# Antibody variants against glycine cleavage system H protein

Target sequence: MLAPPRTHEHSGATMPSPSTCRYTDSHEWFLPEGDTVKVGITQFAANELTDITFVGMKPAGTAVSSGSSLGEVESVKTTSDIYSVLAGTIVEINAAAANDPSLLNSDPFGKGWLVKLKVSDTTALTRLMDSATYDAKHPVD

Starting antibody Fv, with heavy (H:) and light (L:) chains each numbered sequentially: VH: QITLKESGPTLVKPTQTLTLTCTFSGFSLETDDVTISWIRQPPGKALEWLASIDQYDEKLYNPSLKSRLTVTKDTSKNQVVLTMTNMDPVDTATYYCARFDNSGLGYWGQGTLVTVSS VL: DIQMTQSPSSLSTSVGDRVTITCRASQDISKFLAWYQQKPGKAPKLLIYDATNLYSGVASRFSGSGSGTDFTFTISSLQPEDVATYFCQQYMFLPWTFGQGTKLEIK

Computed backbone of the complex, before any changes:
């Protein structure tokens, strides 16, 4: 039998959303990393969906407009689109999350990331919620 | 009817700069969620992606060639332009422009053979 | 960069035979694989996208299967007009990368 989850995973499930990310009311997080922006869903969204069973992101090279869908996630309850506030191009998709969608439940800010976007204009990020504002609106308890 | 066509010189000397133009019709880079990509094929070899550009002027380059490539667009003329500096005989290839719309590269130009020779 | 390895590199078979070509990705690309047909002096023609989906206007004798790292392209009954080079392409990561091709001939 493999070892049980580590204590930091338990703490991660109840910890604040990362201060390095920016957040939307539709529960996406955006993290600038060099010339790309990494995107995923919050722990709140993963908890609301319950067991996530499918991740279907659009492929690398796909142009997306602001407010457009990057793809979808599916849970035992429902299917939800993942939206981008940023106009840009998908340059990488997380193969691990597509192969094991439960990573969105267990590690939504780490191994459960969804796509990386190439974006030349990141000013829209400054208008998104910081972690304190997001967590106040969407408590994870 | 969606079409793409490459135009430019067919013979270039080593060290010169290649400029190719892709002229397209049947869609718009201002209104459609597509990218225009430049892809080359050396004789008898695999295709190689060079660069892409979308309606938001996001430009992507193959990292192995990034310092030599520039892609631009003129949406009023339905054109995308590729510039490749410091050409070498190993760059001899057929150059294609193609359209990607998240179901693959469904529309290709006929290609233009560019020979780099002294 | 993701390396795409095709097998076989060439194939000679008879009209009416079933043709199978494989493509292996150096890492997991999920379903993001396309198959192209290319005849001499012509641009590639998209046949299959997302590993299994037949592109519009493509004959039903062409099919694809697989996901992850191992993919198969099949022609159920070879026709004379199918003489061409076939190659795969991944589009999960940039740079997009292509297989070196499988040259298909008729005996």
């Amino acid at each position: 039998m493999l070892a049980p989850p580590r204590t930091h995973e338990h703490s991660g499930a109840t910890m604040p959303s990362p201060s390095t990310c920016r957040y939307t009311d539709s529960h996406e997080w955006f993290l600038p990393e060099g010339d790309t922006v990494k995107v995923g869903i919050t722990q709140f969204a993963a908890n609301e969906l319950t067991d996530i069973t499918f991740v279907g992101m659009k492929p690398a090279g796909t142009a997306v407009s602001s407010g457009s869908s990057l793809g979808e996630v599916e849970s035992v309850k429902t299917t939800s689109d993942i939206y981008s506030v940023l106009a840009g191009t998908i340059v990488e998709i997380n193969a691990a999350a597509a192969n094991d969608p439960s990573l969105l439940n267990s590690d939504p800010f780490g191994k459960g990331w969804l796509v990386k976007l190439k974006v030349s204009d990141t000013t829209a990020l400054t208008r998104l919620m910081d972690s304190a504002t997001y967590d106040a609106k969407h408590p994870v308890d | 009817q969606i079409t793409l066509k490459e135009s430019g010189p067919t013979l270039v000397k080593p060290t010169q700069t290649l400029t190719l133009t892709c002229t397209f019709s049947g869609f718009s880079l201002e209104t459609d969620d597509v990218t225009i990509s430049w892809i080359r094929q050396p004789p008898g070899k695999a295709l190689e992606w060079l660069a892409s550009i979308d309606q938001y002027d996001e430009k992507l380059y193959n990292p192995s060639l990034k310092s030599r490539l520039t892609v631009t667009k003129d949406t009023s003329k339905n054109q995308v332009v590729l510039t490749m500096t410091n050409m070498d005989p190993v760059d001899t290839a057929t150059y294609y422009c193609a359209r990607f719309d998240n179901s693959g590269l469904g529309y290709w130009g006929q290609g233009t053979l560019v020979t780099v020779s002294s | 960069d993701i390396q795409m390895t095709q097998s076989p590199s060439s194939l000679s078979t008879s009209v009416g035979d079933r043709v199978t070509i494989t493509c292996r990705a150096s890492q997991d690309i999920s379903k993001f694989l396309a198959w192209y047909q290319q005849k001499p002096g012509k641009a590639p023609k998209l046949l299959i996208y997302d590993a299994t989906n037949l592109y519009s206007g493509v004959a039903s004798r062409f099919s694809g299967s697989g996901s992850g790292t191992d993919f198969t392209f099949t022609i159920s009954s070879l026709q004379p007009e199918d003489v061409a080079t076939y190659f795969c392409q991944q589009y999960m990561f940039l740079p997009w990368t292509f297989g070196q091709g499988t040259k298909l001939e008729i005996k």

All structures and outcomes here come from computational predictions judged at the interface, and none is measured.

## Trial 1: L:F32K

L:Phe32, in CDR-L1, rests against target Pro59 and Ile93. Lysine here is predicted to be beneficial, and the variant becomes the incumbent, the design on which further mutations are made. L:Lys32 still touches target Ile93 and adds a hydrogen bond to the backbone of target Met57. Its hydrocarbon stem probably replaces some of the ring's packing while its amine reaches a polar partner.

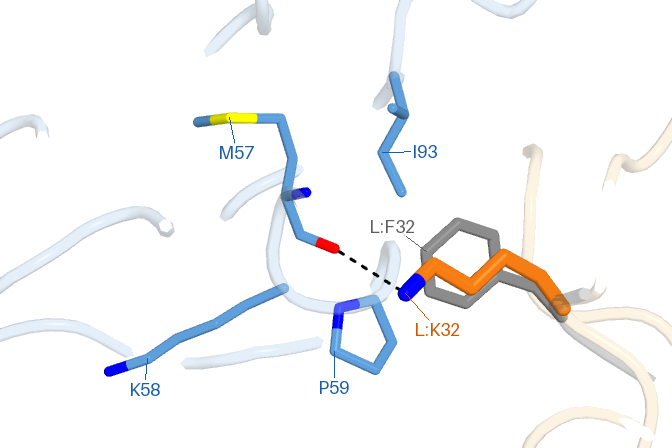
L:F32K near target Met57, Pro59 and Ile93, with the old side chain gray, the new one orange and target residues blue. Only one of the repeated predictions is pictured each time, with dashes for its possible hydrogen bonds; some don't hold up in repeat predictions, and the text doesn't count them.

## Trial 2: H:F100Y

H:Phe100, in CDR-H3, lies against target Pro59, Ala60 and Gly61. The tyrosine variant is a far poorer predicted binder, and it cannot be placed reliably on the target. Only a hydroxyl has been added, so the site may lack either room or a hydrogen-bond partner for it.

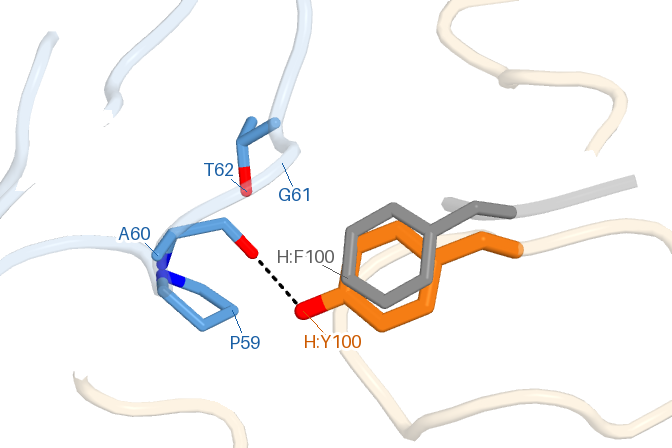
H:F100Y beside target Pro59, Ala60, Gly61 and Thr62.

## Trial 3: H:D54E

In CDR-H2, H:Asp54 touches target Ala63 and hydrogen-bonds to target Thr89. Lengthening it to glutamate is predicted to be severely damaging, and the binding geometry becomes uncertain. Because the charge is unchanged, the reach of the carboxylate is probably what matters.

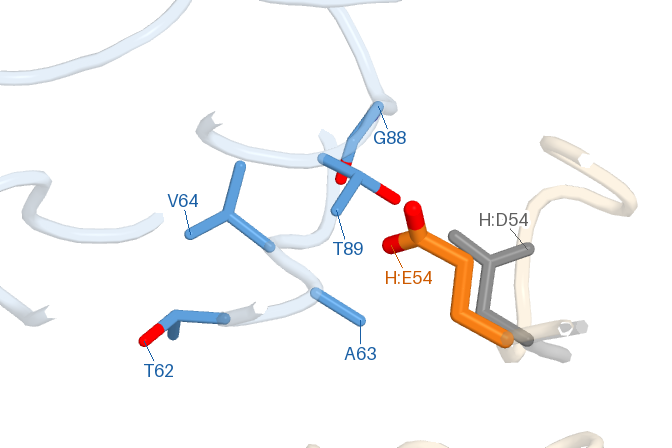
H:D54E overlaid on the incumbent's pose, near target Ala63 and Thr89.

## Trial 4: L:M92Y

L:Met92, in CDR-L3, sits against target Ile93 and Ala95. Tyrosine is far inferior by the score, with no dependable model of the complex. A broad, rigid ring may not fit where an aliphatic chain does.

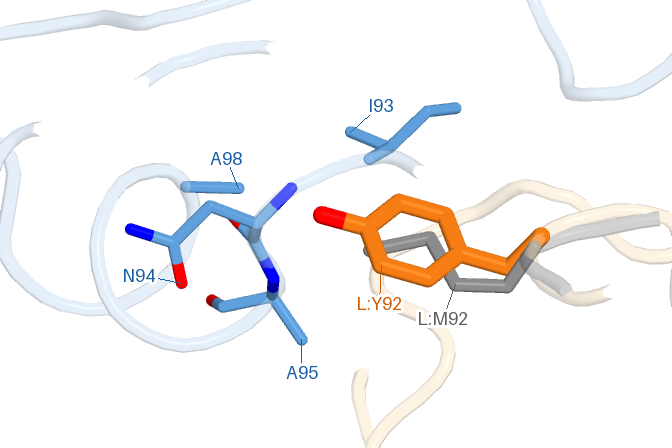
L:M92Y beside target Ile93, Asn94 and Ala95.

## Trial 5: H:T35R/L:W96Y

H:Thr35, in CDR-H1, hydrogen-bonds to the backbone of target Gly61. L:Trp96, in CDR-L3, covers that glycine and bonds to the backbone of target Ala60. The double mutant is predicted to bind much more weakly, and its position on the target is unresolved. Either mutation could spoil the close fit to this stretch of backbone.

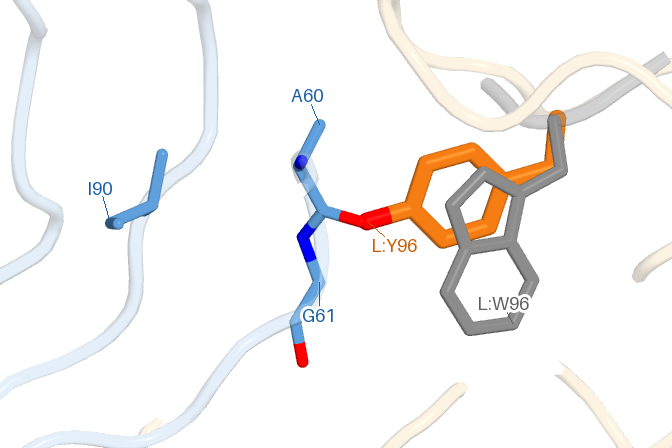
L:W96Y superimposed on the incumbent's pose, with target Ala60, Gly61 and Ile90.

## Trial 6: H:Y56K

H:Tyr56, in CDR-H2, spreads across target Val64, Ser65 and Ala87 and hydrogen-bonds to the serine's backbone. Lysine is predicted to be deleterious. Of those partners it keeps only Ala87, although H:Asp33 gains a hydrogen bond to target Ser65. A slender chain seems unable to cover the surface that the flat ring does.

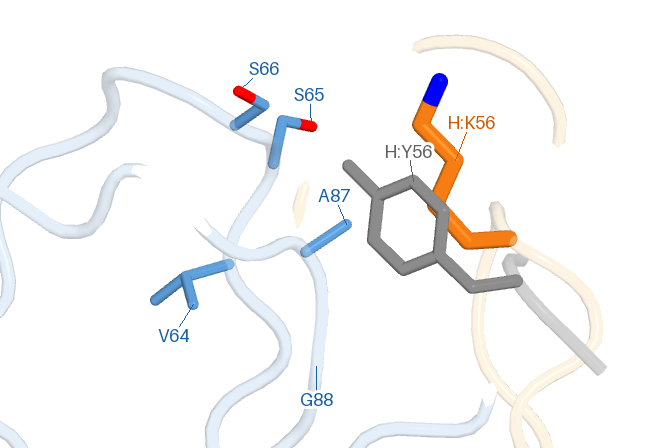
H:Y56K near target Val64, Ser65 and Ala87.

## Trial 7: H:T35G/L:Y91W

H:Thr35 bonds to target Gly61, while L:Tyr91, in CDR-L3, leans on target Pro59 and shares a main-chain hydrogen bond with target Ala60. Changing them to glycine and tryptophan gives a much poorer predicted binder with no trustworthy placement. The missing threonine side chain, the larger ring or both could be responsible.

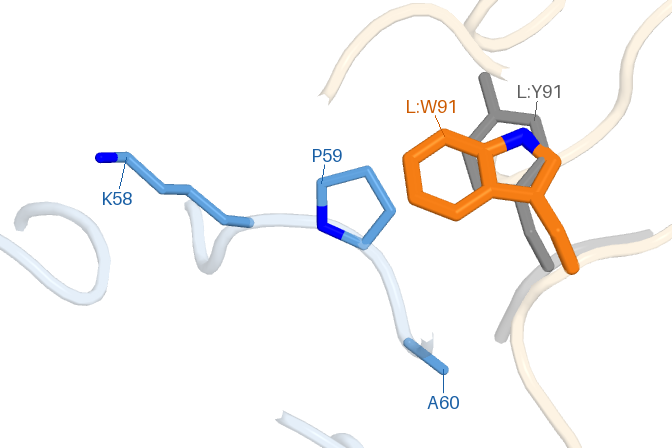
L:Y91W overlaid on the incumbent's pose, beside target Lys58, Pro59 and Ala60.

## Trial 8: H:T35A/H:Q55D

This trial replaces H:Thr35, the partner of target Gly61, along with H:Gln55, a CDR-H2 residue that grazes target Ala63. The pair is predicted to be strongly deleterious. H:Ala35 makes no consistent contact, H:Asp55 remains peripheral, and H:Glu58 loses its packing against target Ser120. Losing the threonine's hydrogen bond is a plausible cause, though the added charge may contribute.

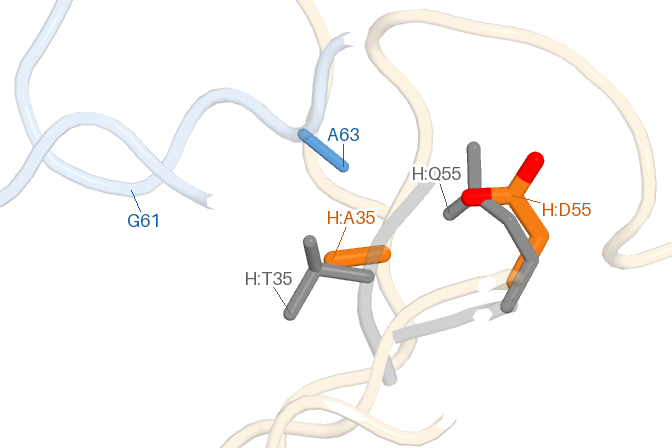
H:T35A/H:Q55D with target Gly61 and Ala63.

## Trial 9: H:V34A/H:T35I

In CDR-H1, H:Val34 only brushes target Ala63, and its neighbor H:Thr35 bonds to target Gly61. By the score, the alanine and isoleucine variant is greatly inferior. H:Ile35 touches target Gly61, Thr62 and Ala63 without the hydrogen bond, and H:Ala34 has no stable contact. H:Glu58 also loses target Val119, and H:Leu60 loses target Val91, suggesting that the pair shifts how CDR-H2 sits.

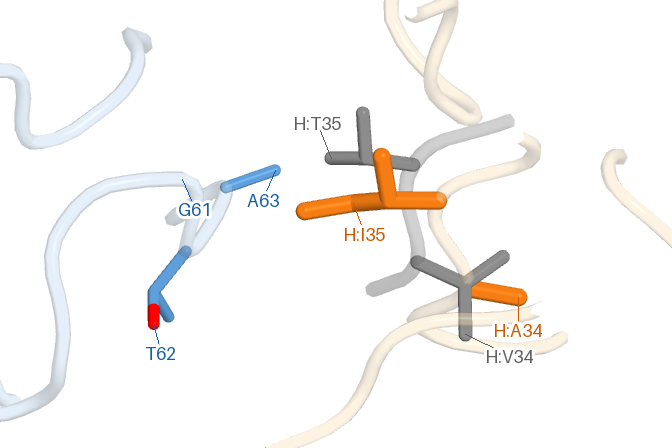
H:V34A/H:T35I near target Gly61, Thr62 and Ala63.

## Trial 10: H:E58V

H:Glu58, in CDR-H2, lies along target Lys118, Val119 and Ser120, forming a salt bridge with the lysine and hydrogen bonds with the serine. The valine variant is predicted to bind more tightly and becomes the incumbent. H:Val58 gives up the polar bonds but touches all three residues, and H:Thr35 gains contact with target Ala63. Those bonds may not have repaid the cost of stripping water from a carboxylate, which valine avoids.

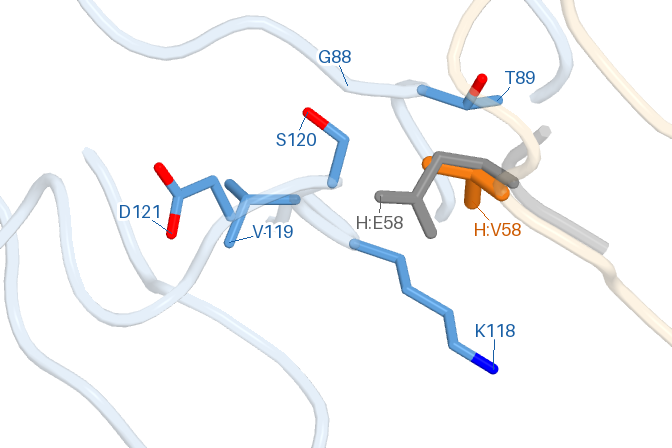
H:E58V beside target Lys118, Val119 and Ser120.

## Trial 11: H:T35Y/L:D28N

H:Thr35 now meets both Gly61 and Ala63 of the target. L:Asp28, in CDR-L1, touches Ala95 and hydrogen-bonds to Asn99 in a target helix. Together these mutations are predicted to be highly damaging, leaving no reliable arrangement of the complex. Crowding by the tyrosine is a reasonable guess, but its effect is not isolated.

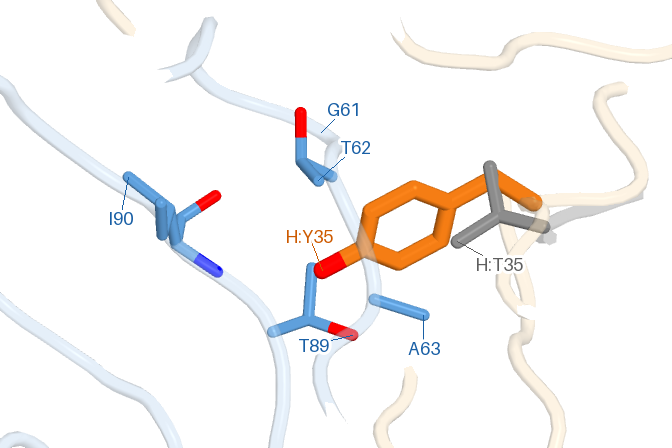
H:T35Y superimposed on the incumbent's pose, near target Gly61, Thr62 and Ala63.

## Trial 12: L:W96E

L:Trp96 covers target Ala60 and Gly61 and hydrogen-bonds to the alanine's backbone. With glutamate, the antibody is predicted to bind far more weakly, and its orientation is uncertain. Glutamate offers neither the indole's broad face nor its hydrogen-bond donor, which probably explains the loss.

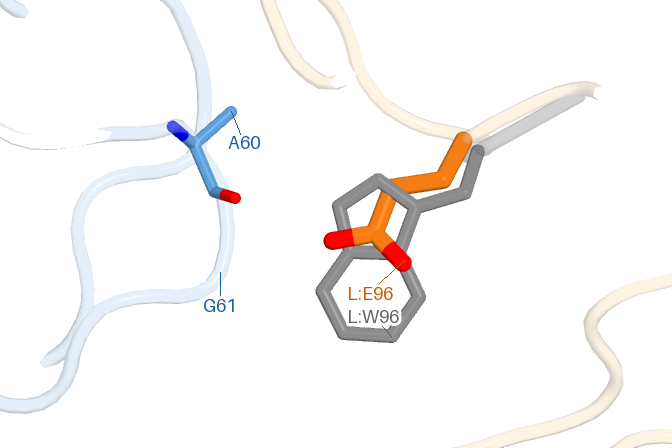
L:W96E next to target Ala60 and Gly61.

## Trial 13: H:L60W/L:L94V

H:Leu60, in CDR-H2, nestles among target Thr89, Val91 and Lys118. L:Leu94, in CDR-L3, touches the same valine and pairs with its backbone. The double mutation is predicted to be strongly deleterious and yields no convincing complex. Tryptophan may be too bulky, or the shorter, beta-branched valine may fit poorly against the target strand.

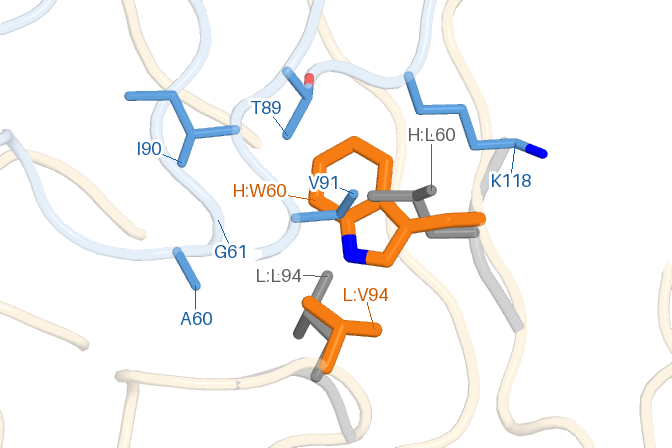
H:L60W/L:L94V around target Thr89, Val91 and Lys118.

## Trial 14: L:D28E

L:Asp28 contacts target Ala95 and hydrogen-bonds to target Asn99. Glutamate is predicted to be neutral, so the incumbent stays. L:Glu28 touches target Asn99 without the bond. H:Thr35 and H:Asp54 lose contact with target Ala63, and L:Met92 loses a main-chain bond to target Ile93. The contacts do not explain why these losses cost so little.

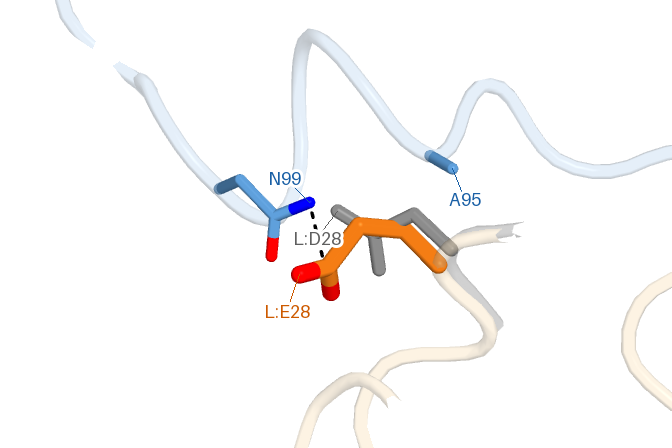
L:D28E near target Ala95 and Asn99.

## Trial 15: H:L60F/H:F100L

H:Leu60 meets target Thr89, Val91 and Lys118, while H:Phe100 spans target Pro59 through Thr62. Swapping their side chains produces a far poorer predicted binder. H:Phe60 keeps the same partners, but H:Leu100 misses target Ala60. H:Lys59 loses its backbone hydrogen bond to target Lys118, and H:Thr35 loses target Ala63. New bonds from H:Asp33 to target Ser68 and L:Ser30 to target Asn99 apparently do not compensate. Shape, beyond hydrophobicity, seems to matter at one or both sites.

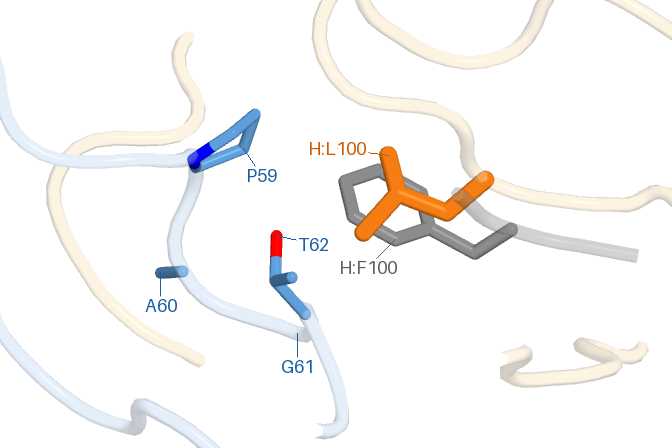
H:F100L beside target Pro59 through Thr62.

## Trial 16: H:Q55W/L:M92L

H:Gln55 skims target Ala63, and L:Met92 touches target Ile93 and Ala95 while bonding to the isoleucine through its backbone. The variant is superior by the score, and both mutations enter the incumbent. L:Leu92 preserves the methionine's contacts, H:Trp55 has no lasting target contact, and L:Asp28 loses target Ala95. Leucine might fill the space with less flexibility, but the contacts offer no clear explanation, and neither mutation can be credited alone.

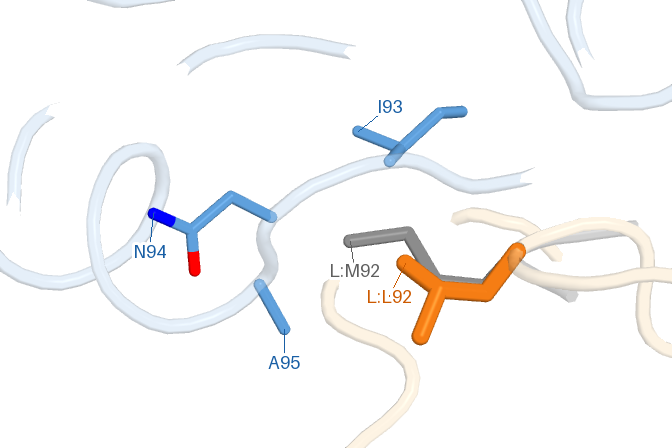
L:M92L with target Ile93, Asn94 and Ala95.

## Trial 17: H:N102S/L:F93K

H:Asn102, in CDR-H3, touches target Lys58, and L:Phe93, in CDR-L3, rests on target Glu92. The pair is predicted to be advantageous and is kept. H:Ser102 contacts target Pro59, L:Lys93 stays against target Glu92, and L:Asp28 regains target Ala95. A positive charge may suit the glutamate, although no salt bridge appears and the smaller serine could equally contribute.

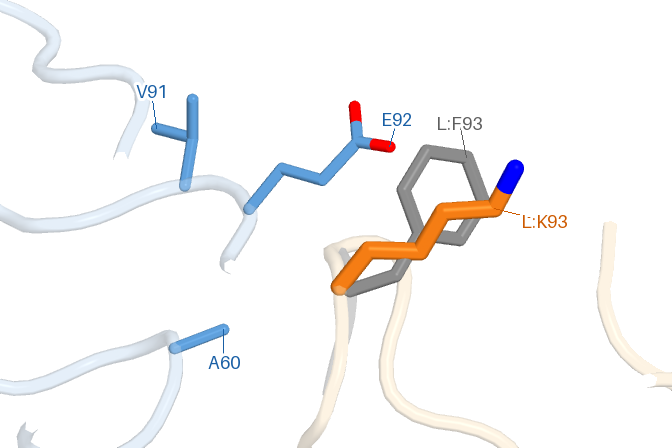
L:F93K near target Val91 and Glu92.

## The resulting design

The best design carries H:Q55W/H:E58V/H:N102S and L:F32K/L:M92L/L:F93K. It is a far better predicted binder than the starting antibody, and its interface is modelled with confidence.

Final sequence: VH: QITLKESGPTLVKPTQTLTLTCTFSGFSLETDDVTISWIRQPPGKALEWLASIDWYDVKLYNPSLKSRLTVTKDTSKNQVVLTMTNMDPVDTATYYCARFDSSGLGYWGQGTLVTVSS VL: DIQMTQSPSSLSTSVGDRVTITCRASQDISKKLAWYQQKPGKAPKLLIYDATNLYSGVASRFSGSGSGTDFTFTISSLQPEDVATYFCQQYLKLPWTFGQGTKLEIK

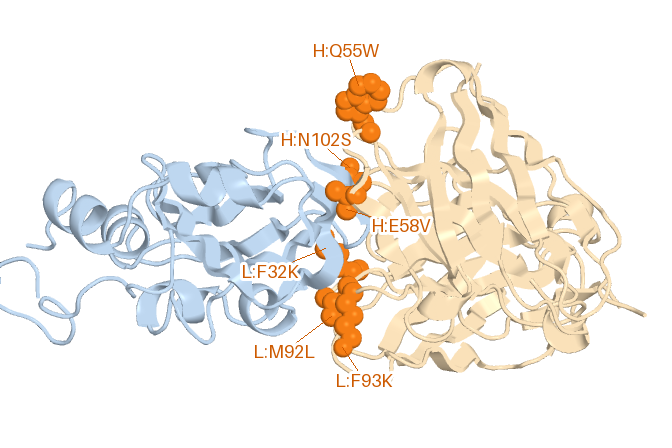
The whole final complex, with the target pale blue, the antibody pale orange and side chains that differ from the start as orange spheres.

## What this target wants from a binder

The predictions favor a close aromatic fit around target Pro59, Ala60 and Gly61, supplied by H:Phe100, L:Tyr91 and L:Trp96. Backbone atoms are important partners throughout: L:Tyr91, L:Leu92 and L:Leu94 form main-chain bonds with target Ala60, Ile93 and Val91, respectively, and L:Lys32 reaches the backbone of target Met57.

In CDR-H2, they favor the short acid H:Asp54 beside target Thr89, the ring of H:Tyr56 over target Ser65 and Ala87, and the compact, nonpolar H:Val58 along target Lys118 to Ser120. Medium-sized aliphatic residues, H:Leu60, L:Leu92 and L:Leu94, appear to suit the surface around target Val91 and Ile93. H:Trp55, H:Ser102, L:Leu92 and L:Lys93 are supported only as members of pairs, while L:Asp28 tolerates a longer acid.

The predictions argue against adding a hydroxyl to H:Phe100, lengthening H:Asp54, putting tyrosine at L:92, or replacing H:Tyr56 or L:Trp96 with a charged chain. They also suggest keeping H:Thr35 and avoiding aromatics at H:60, with less certainty: every replacement at those sites comes with a second mutation, and the final model shows H:Thr35 against target Ala63 without its earlier hydrogen bond.